The target is a DUF503 domain-containing protein.

Target sequence: MLVALERFDLRIPGCGSLKEKRHVVKTLTAAIRQKFNVSVAEVDHHDLWQRTTLGVSVVATDGYHAKRVLHEVEKLVDRWGEVEIIEAELSIHSPDD

Starting minibinder sequence: MSERFEEFARALKGMTPEDRVQFVRRLEANALGLEREMAEKGILATEKGRRDMEFIWDLVREVRAEARRLNREDAEAAAQ

Predicted complex (target, then binder):
């Protein structure tokens, strides 16, 4: 059993206001929570209209399960037409390191 | 200091106070759901299963404690 944390650095290329950005982020994070048993929040770039960083965490039976879930999250984000993935960074935290 | 806690601490620092509360609540719910599943499968009867679950709860408690600490700091800063 382990915990994984992935950071998604995202661009929001069509966004023209902070209010519009917050709506995009709120909608995307809600969709992630609805589809997956993960924790998600914005962790950087709160004041930028066209940038956000999301932190996503999963508690899983093993590394393959965690990576599978996070890969499905990546696919959802990649298909989300309002955002573009700049970078994704995964860290895995297990008792067996 | 453990690298795993540092990554969580950095993520928490970047969250709003409201998001920290929501993030921790969901992390706790996910840990509880996993614990229930492992108990039903008999995995928590094993020494490894118990140690792994203790590791999960130790990390979750550290994340919760740090989230609460950061929220107190932000509240104190806003009062000044």

All structures and outcomes here come from computed predictions, not from measurements.

The first design makes the replacement M15F in a binder loop, and with it installed the binder is predicted to be far inferior. M15 rests against target A41 and V43, and phenylalanine keeps both while adding target E42. Since no partner is lost, the rigid ring may simply fit less well than flexible methionine. The starting design remains the current lead.

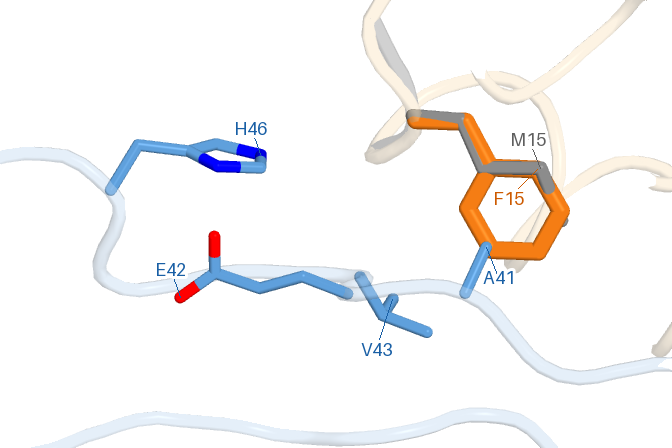
M15F beside target A41, E42, V43 and H46, with the old side chain gray, the new one orange and target residues blue. In every panel, a dashed line is a polar contact in that particular model; the text counts only contacts that most of the models share.

As a result of L32E and M38Q in helix 2, predicted affinity increases. Binder position 32 has no lasting target contact in either form, while Q38 keeps methionine's contact with target M1 and lets go of T61. Nearby, binder N30 moves its hydrogen bond from the backbone of target N37 to that of V59. Neither replacement can be credited alone, and both enter the current lead.

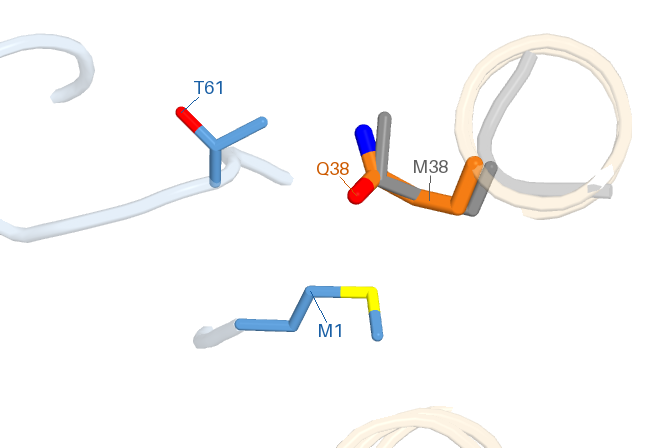
M38Q beside target M1 and T61.

Following L44Q in a loop and M53Y in helix 3, the modelled complex shows greatly impaired binding. Binder M53 lay against target M1 and L44 grazed it, but neither new side chain holds a contact. Losing this nonpolar cover may outweigh the new hydrogen bonds from binder E7 to target S91 and H93.

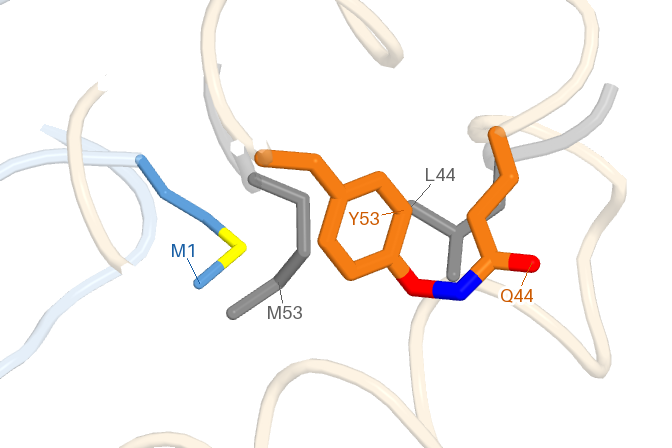
L44Q and M53Y near target M1.

The computed effect of Q22N and N30M, both in helix 2, is about neutral. M30 trades the hydrogen bond to target V59 for broader packing on N37, V38, S39, V58 and V59, while binder position 22 loses a faint touch on target R33. Gains and losses may cancel, and neither replacement is kept.

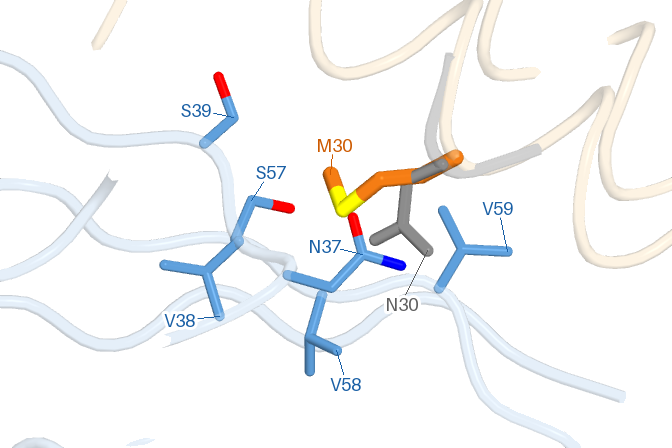
N30M among target N37 to S39 and S57 to V59.

With A11L installed in helix 1, the binder is expected to be inferior. Alanine only brushes target L5, R7 and V43, whereas leucine presses against them. Binder R4 and F8 meanwhile lose contacts with target H93, which suggests that the added bulk shifts the helix.

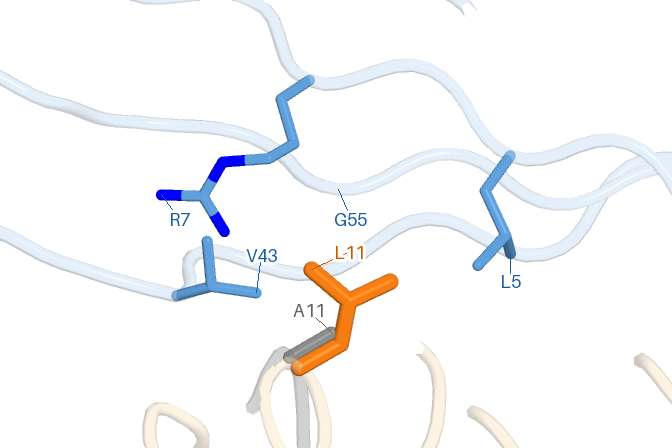
A11L facing target L5, R7 and V43.

As a result of G14A in helix 1 and I56M in helix 3, predicted affinity decreases. A14 retains its backbone hydrogen bond to target H46 and adds packing on V43. Binder M56 keeps target V59 but misses M1 and L2, and binder D52 loses its bond to the target M1 backbone. A looser hold on the target's N terminus is a plausible cause, though G14A may contribute.

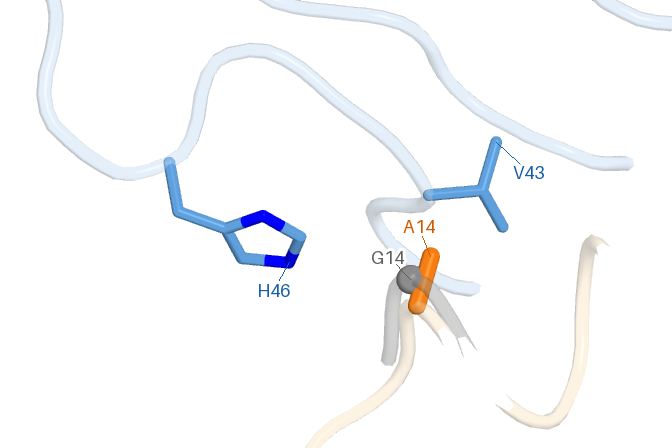
G14A beside target V43 and H46.

Following E7Y in helix 1 and F23L in helix 2, predicted binding is severely impaired. In the current lead, E7 meets target H93, and F23 covers target S39, V40 and S57. The new design cannot be placed reliably on the target, so no new contacts are available to explain the result.

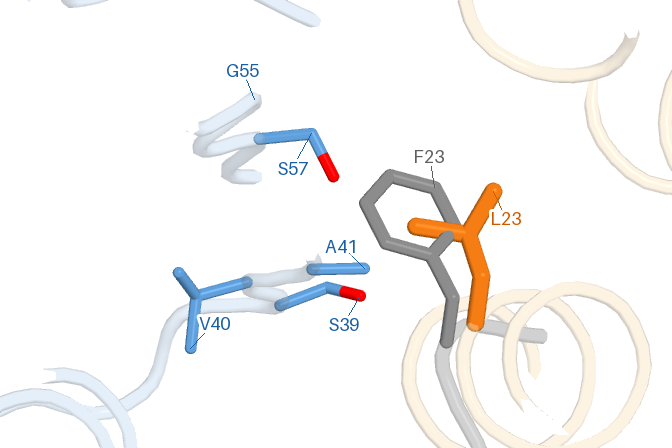
F23L with target S39, V40, A41 and S57.

The effect of F23N on modelled binding is detrimental. Asparagine only skims target S39, V40 and A41, and the backbone hydrogen bond to S39 disappears. Binder F8 also leaves target S57. A small polar group apparently cannot cover the surface that the ring occupied.

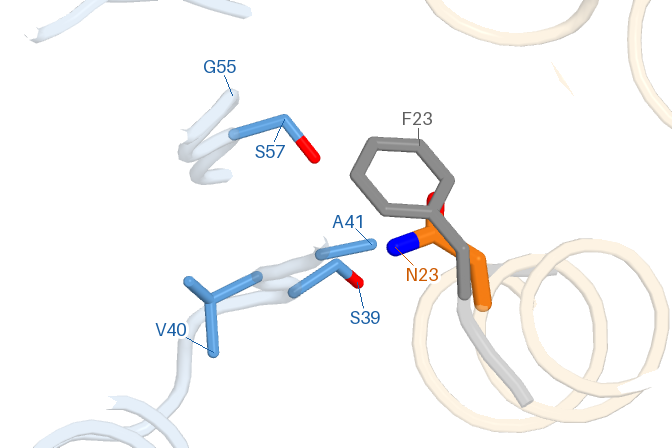
F23N with target S39, V40, A41 and S57.

With F8Y in helix 1 and K48E in helix 3, the design is a poorer binder in the prediction. Y8 gains a hydrogen bond to target S57 and stays against L5, but loses V3 and H93. Reversing the charge at binder position 48 removes a salt bridge to target D96. Either loss could be responsible.

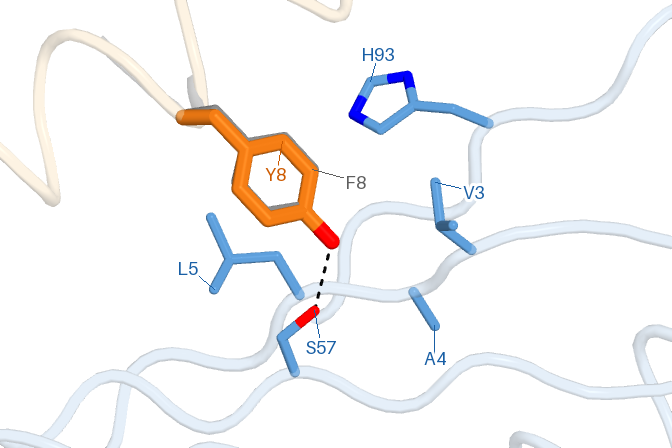
F8Y among target V3, L5, S57 and H93.

As a result of R26L in helix 2, computed affinity falls. Arginine donates hydrogen bonds to the backbone of target R33, F36 and V38. Leucine still lies against target R33 and S39, but its side chain cannot donate such bonds. They seem worth more than the relief of removing a positive charge next to target R33.

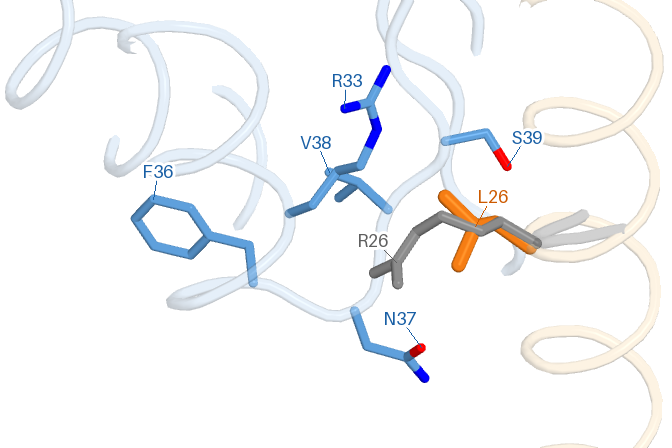
R26L beside target R33, F36, V38 and S39.

Following F23M and R26G, the complex is predicted to bind far more weakly. M23 reaches target S39 and V40 but loses S57 and the backbone bond to S39. Glycine gives up all of arginine's hydrogen bonds and hardly meets the target. Both neighbors on helix 2 lose contacts, and glycine may also destabilize the helix.

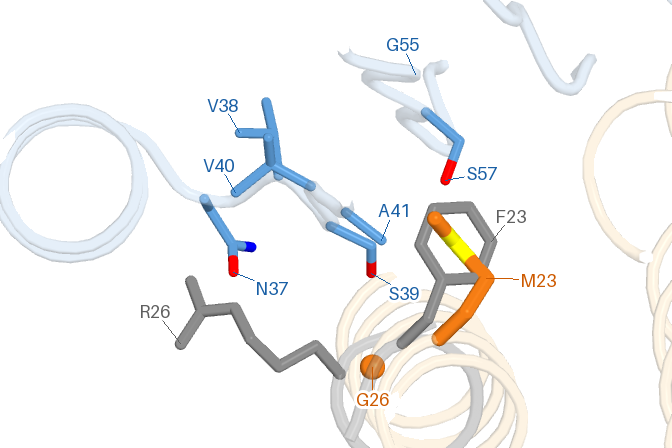
F23M and R26G with target N37 to A41 and S57.

The predicted effect of F23A is strongly detrimental. Alanine preserves the backbone hydrogen bond to target S39 but none of the ring's packing. Binder F8 also loses target S57, and binder L27 its bond to target S39. The backbone bond at position 23 thus appears insufficient without a side chain that fills the space.

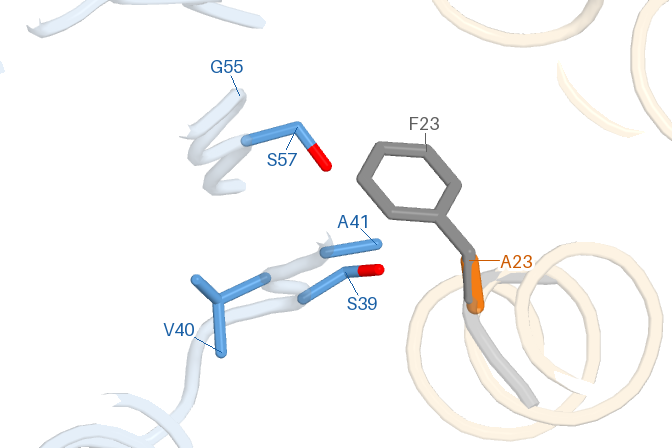
F23A with target S39, V40, A41 and S57.

With M15F and R26L installed together, the binder is expected to be far inferior. F15 again adds target E42, L26 again lacks arginine's hydrogen bonds, and binder F23 loses its backbone bond to target S39. Each replacement was unfavorable alone, and neither rescues the other.

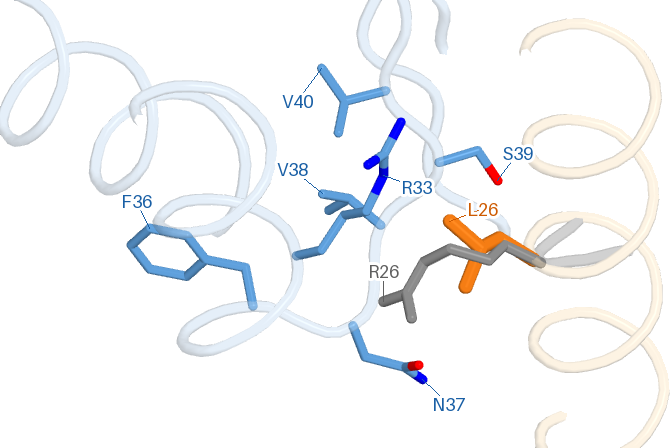
R26L with target R33 and F36 to V40.

As a result of M15L, predicted affinity drops sharply. Methionine lay on target A41 and V43, but the leucine design has no trustworthy placement from which to read contacts. Together with M15F, this suggests that hydrophobicity is not enough and that the loop needs a slender, unbranched side chain.

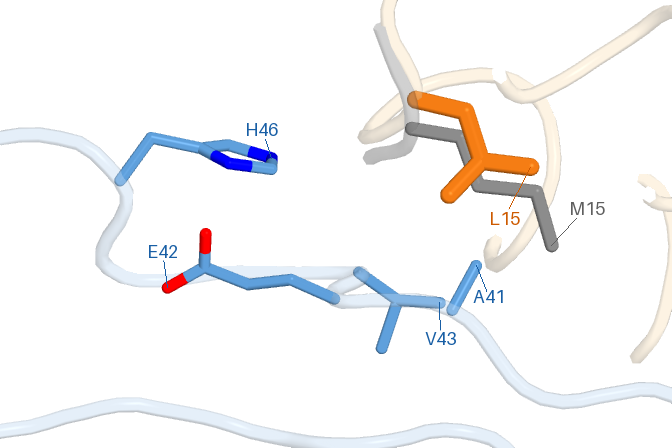
M15L with target A41, E42, V43 and H46.

Following N30Q in helix 2, the modelled complex shows improved binding. Glutamine keeps asparagine's packing and hydrogen bond at target V59, adds bonds to S39 and the backbone of S57, and settles against N37 and V38. One extra methylene apparently lets the amide bridge neighboring target strands. N30Q joins L32E and M38Q in the current lead.

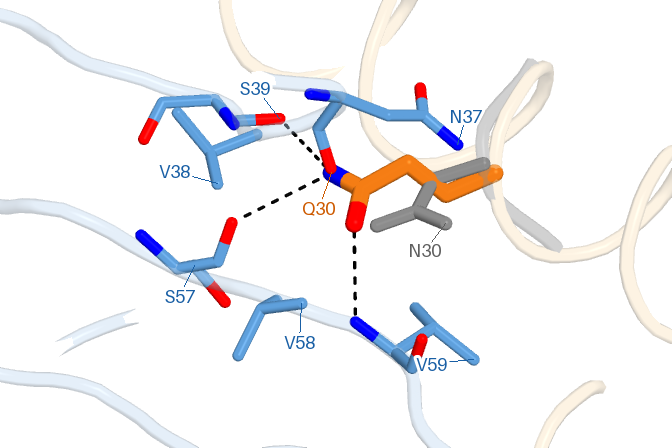
N30Q among target N37 to S39 and S57 to V59.

The effect of F8S on computed binding is detrimental. Phenylalanine spans target V3, L5, S57 and H93, whereas serine only grazes H93. The likely cost is leaving this partly hydrophobic patch of the target's sheet uncovered.

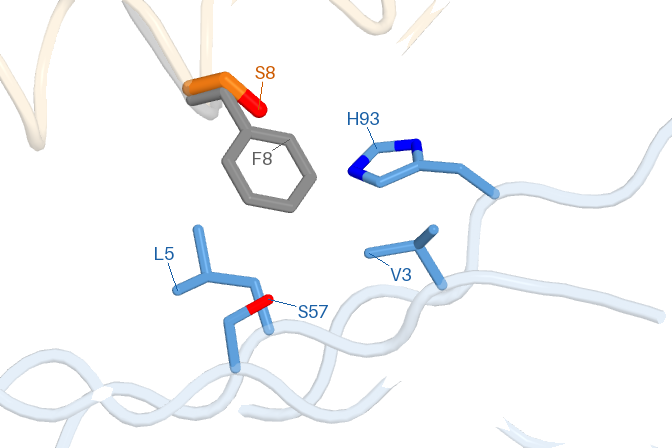
F8S among target V3, L5, S57 and H93.

With Q30N in helix 2 and F55Y in helix 3, the binder is predicted to be inferior. Y55 sits on target H93, S94 and P95 as phenylalanine did, while binder N30 retreats to target V59 alone. Since N30Q helped by itself, its reversal probably explains the decline, leaving the tyrosine's effect uncertain.

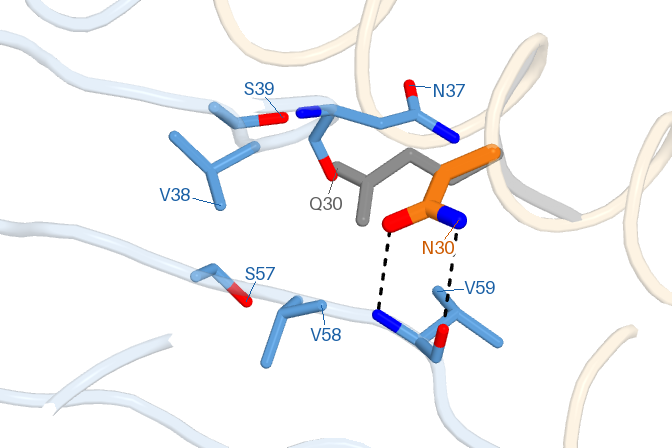
Q30N among target N37 to S39 and S57 to V59.

As a result of A9G in helix 1 and Q22E in helix 2, predicted affinity increases. Binder position 9 has no stable target contact before or after. E22 now lightly touches target R33, and binder L59 gains target H93. Attraction between glutamate and arginine may help, but these small changes neither fully explain the gain nor separate the replacements. Both enter the current lead.

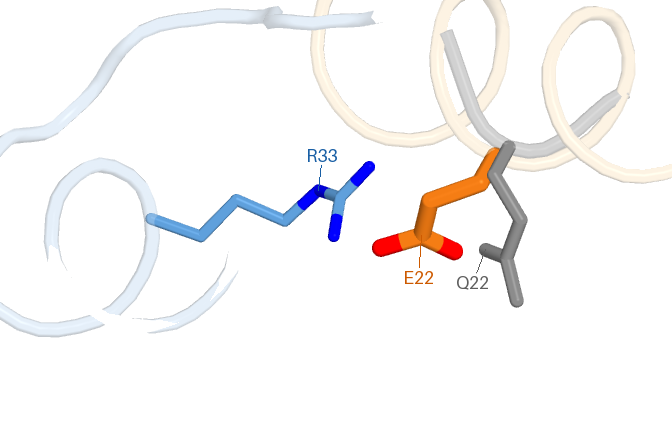
Q22E near target R33.

Following L34V in helix 2 and F55Y in helix 3, the complex shows impaired binding in the model. V34 adds target A60 and T61 to M1 and V59, and binder Y55 bonds to the backbone of target S94. However, binder Q30 loses its bond to target S57, and binder D52 releases target M1. The new contacts may come at the expense of more useful ones, and neither replacement is kept.

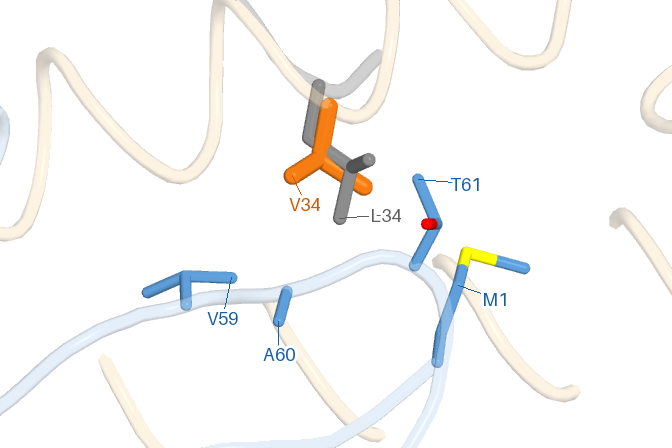
L34V beside target M1, V59, A60 and T61.

The best design overall carries A9G, Q22E, N30Q, L32E and M38Q. It is predicted to bind far better than the starting design, and its interface is modelled with confidence.

Final sequence: MSERFEEFGRALKGMTPEDRVEFVRRLEAQAEGLEREQAEKGILATEKGRRDMEFIWDLVREVRAEARRLNREDAEAAAQ

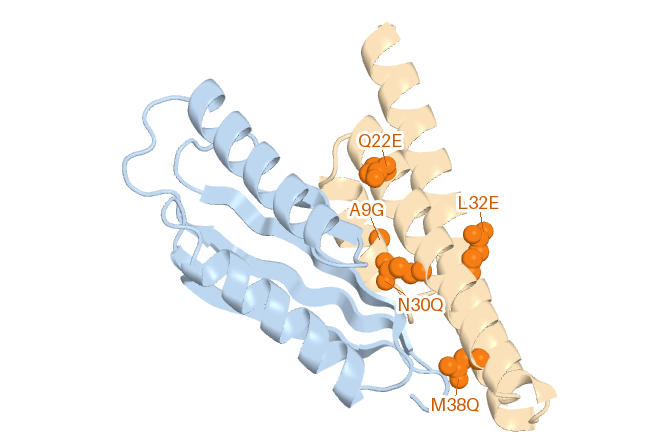
The final complex, with the target pale blue, the binder pale orange and side chains that differ from the start as orange spheres.

The predictions favor a binder that covers the target's strands with well-fitted nonpolar side chains: phenylalanine at position 8 over target V3, L5, S57 and H93, phenylalanine at 23 over target S39, V40 and S57, and flexible methionine at 15 against target A41 and V43. They also favor long polar side chains that reach the target's backbone, with arginine at 26 bonding to target R33, F36 and V38, and glutamine at 30 bonding to target S57 and V59.

Paired replacements give less certain support for keeping binder M53 and I56 against target M1, keeping a positive charge at binder position 48, and placing glutamate at 22 near target R33. The predictions argue against shrinking the binder's rings at 8 and 23, putting leucine or phenylalanine at 15, adding bulk at 11, removing the hydrogen bond donors at 26, or shortening the amide at 30. Extra contacts alone do not ensure better predicted binding, especially when established ones are lost in making them.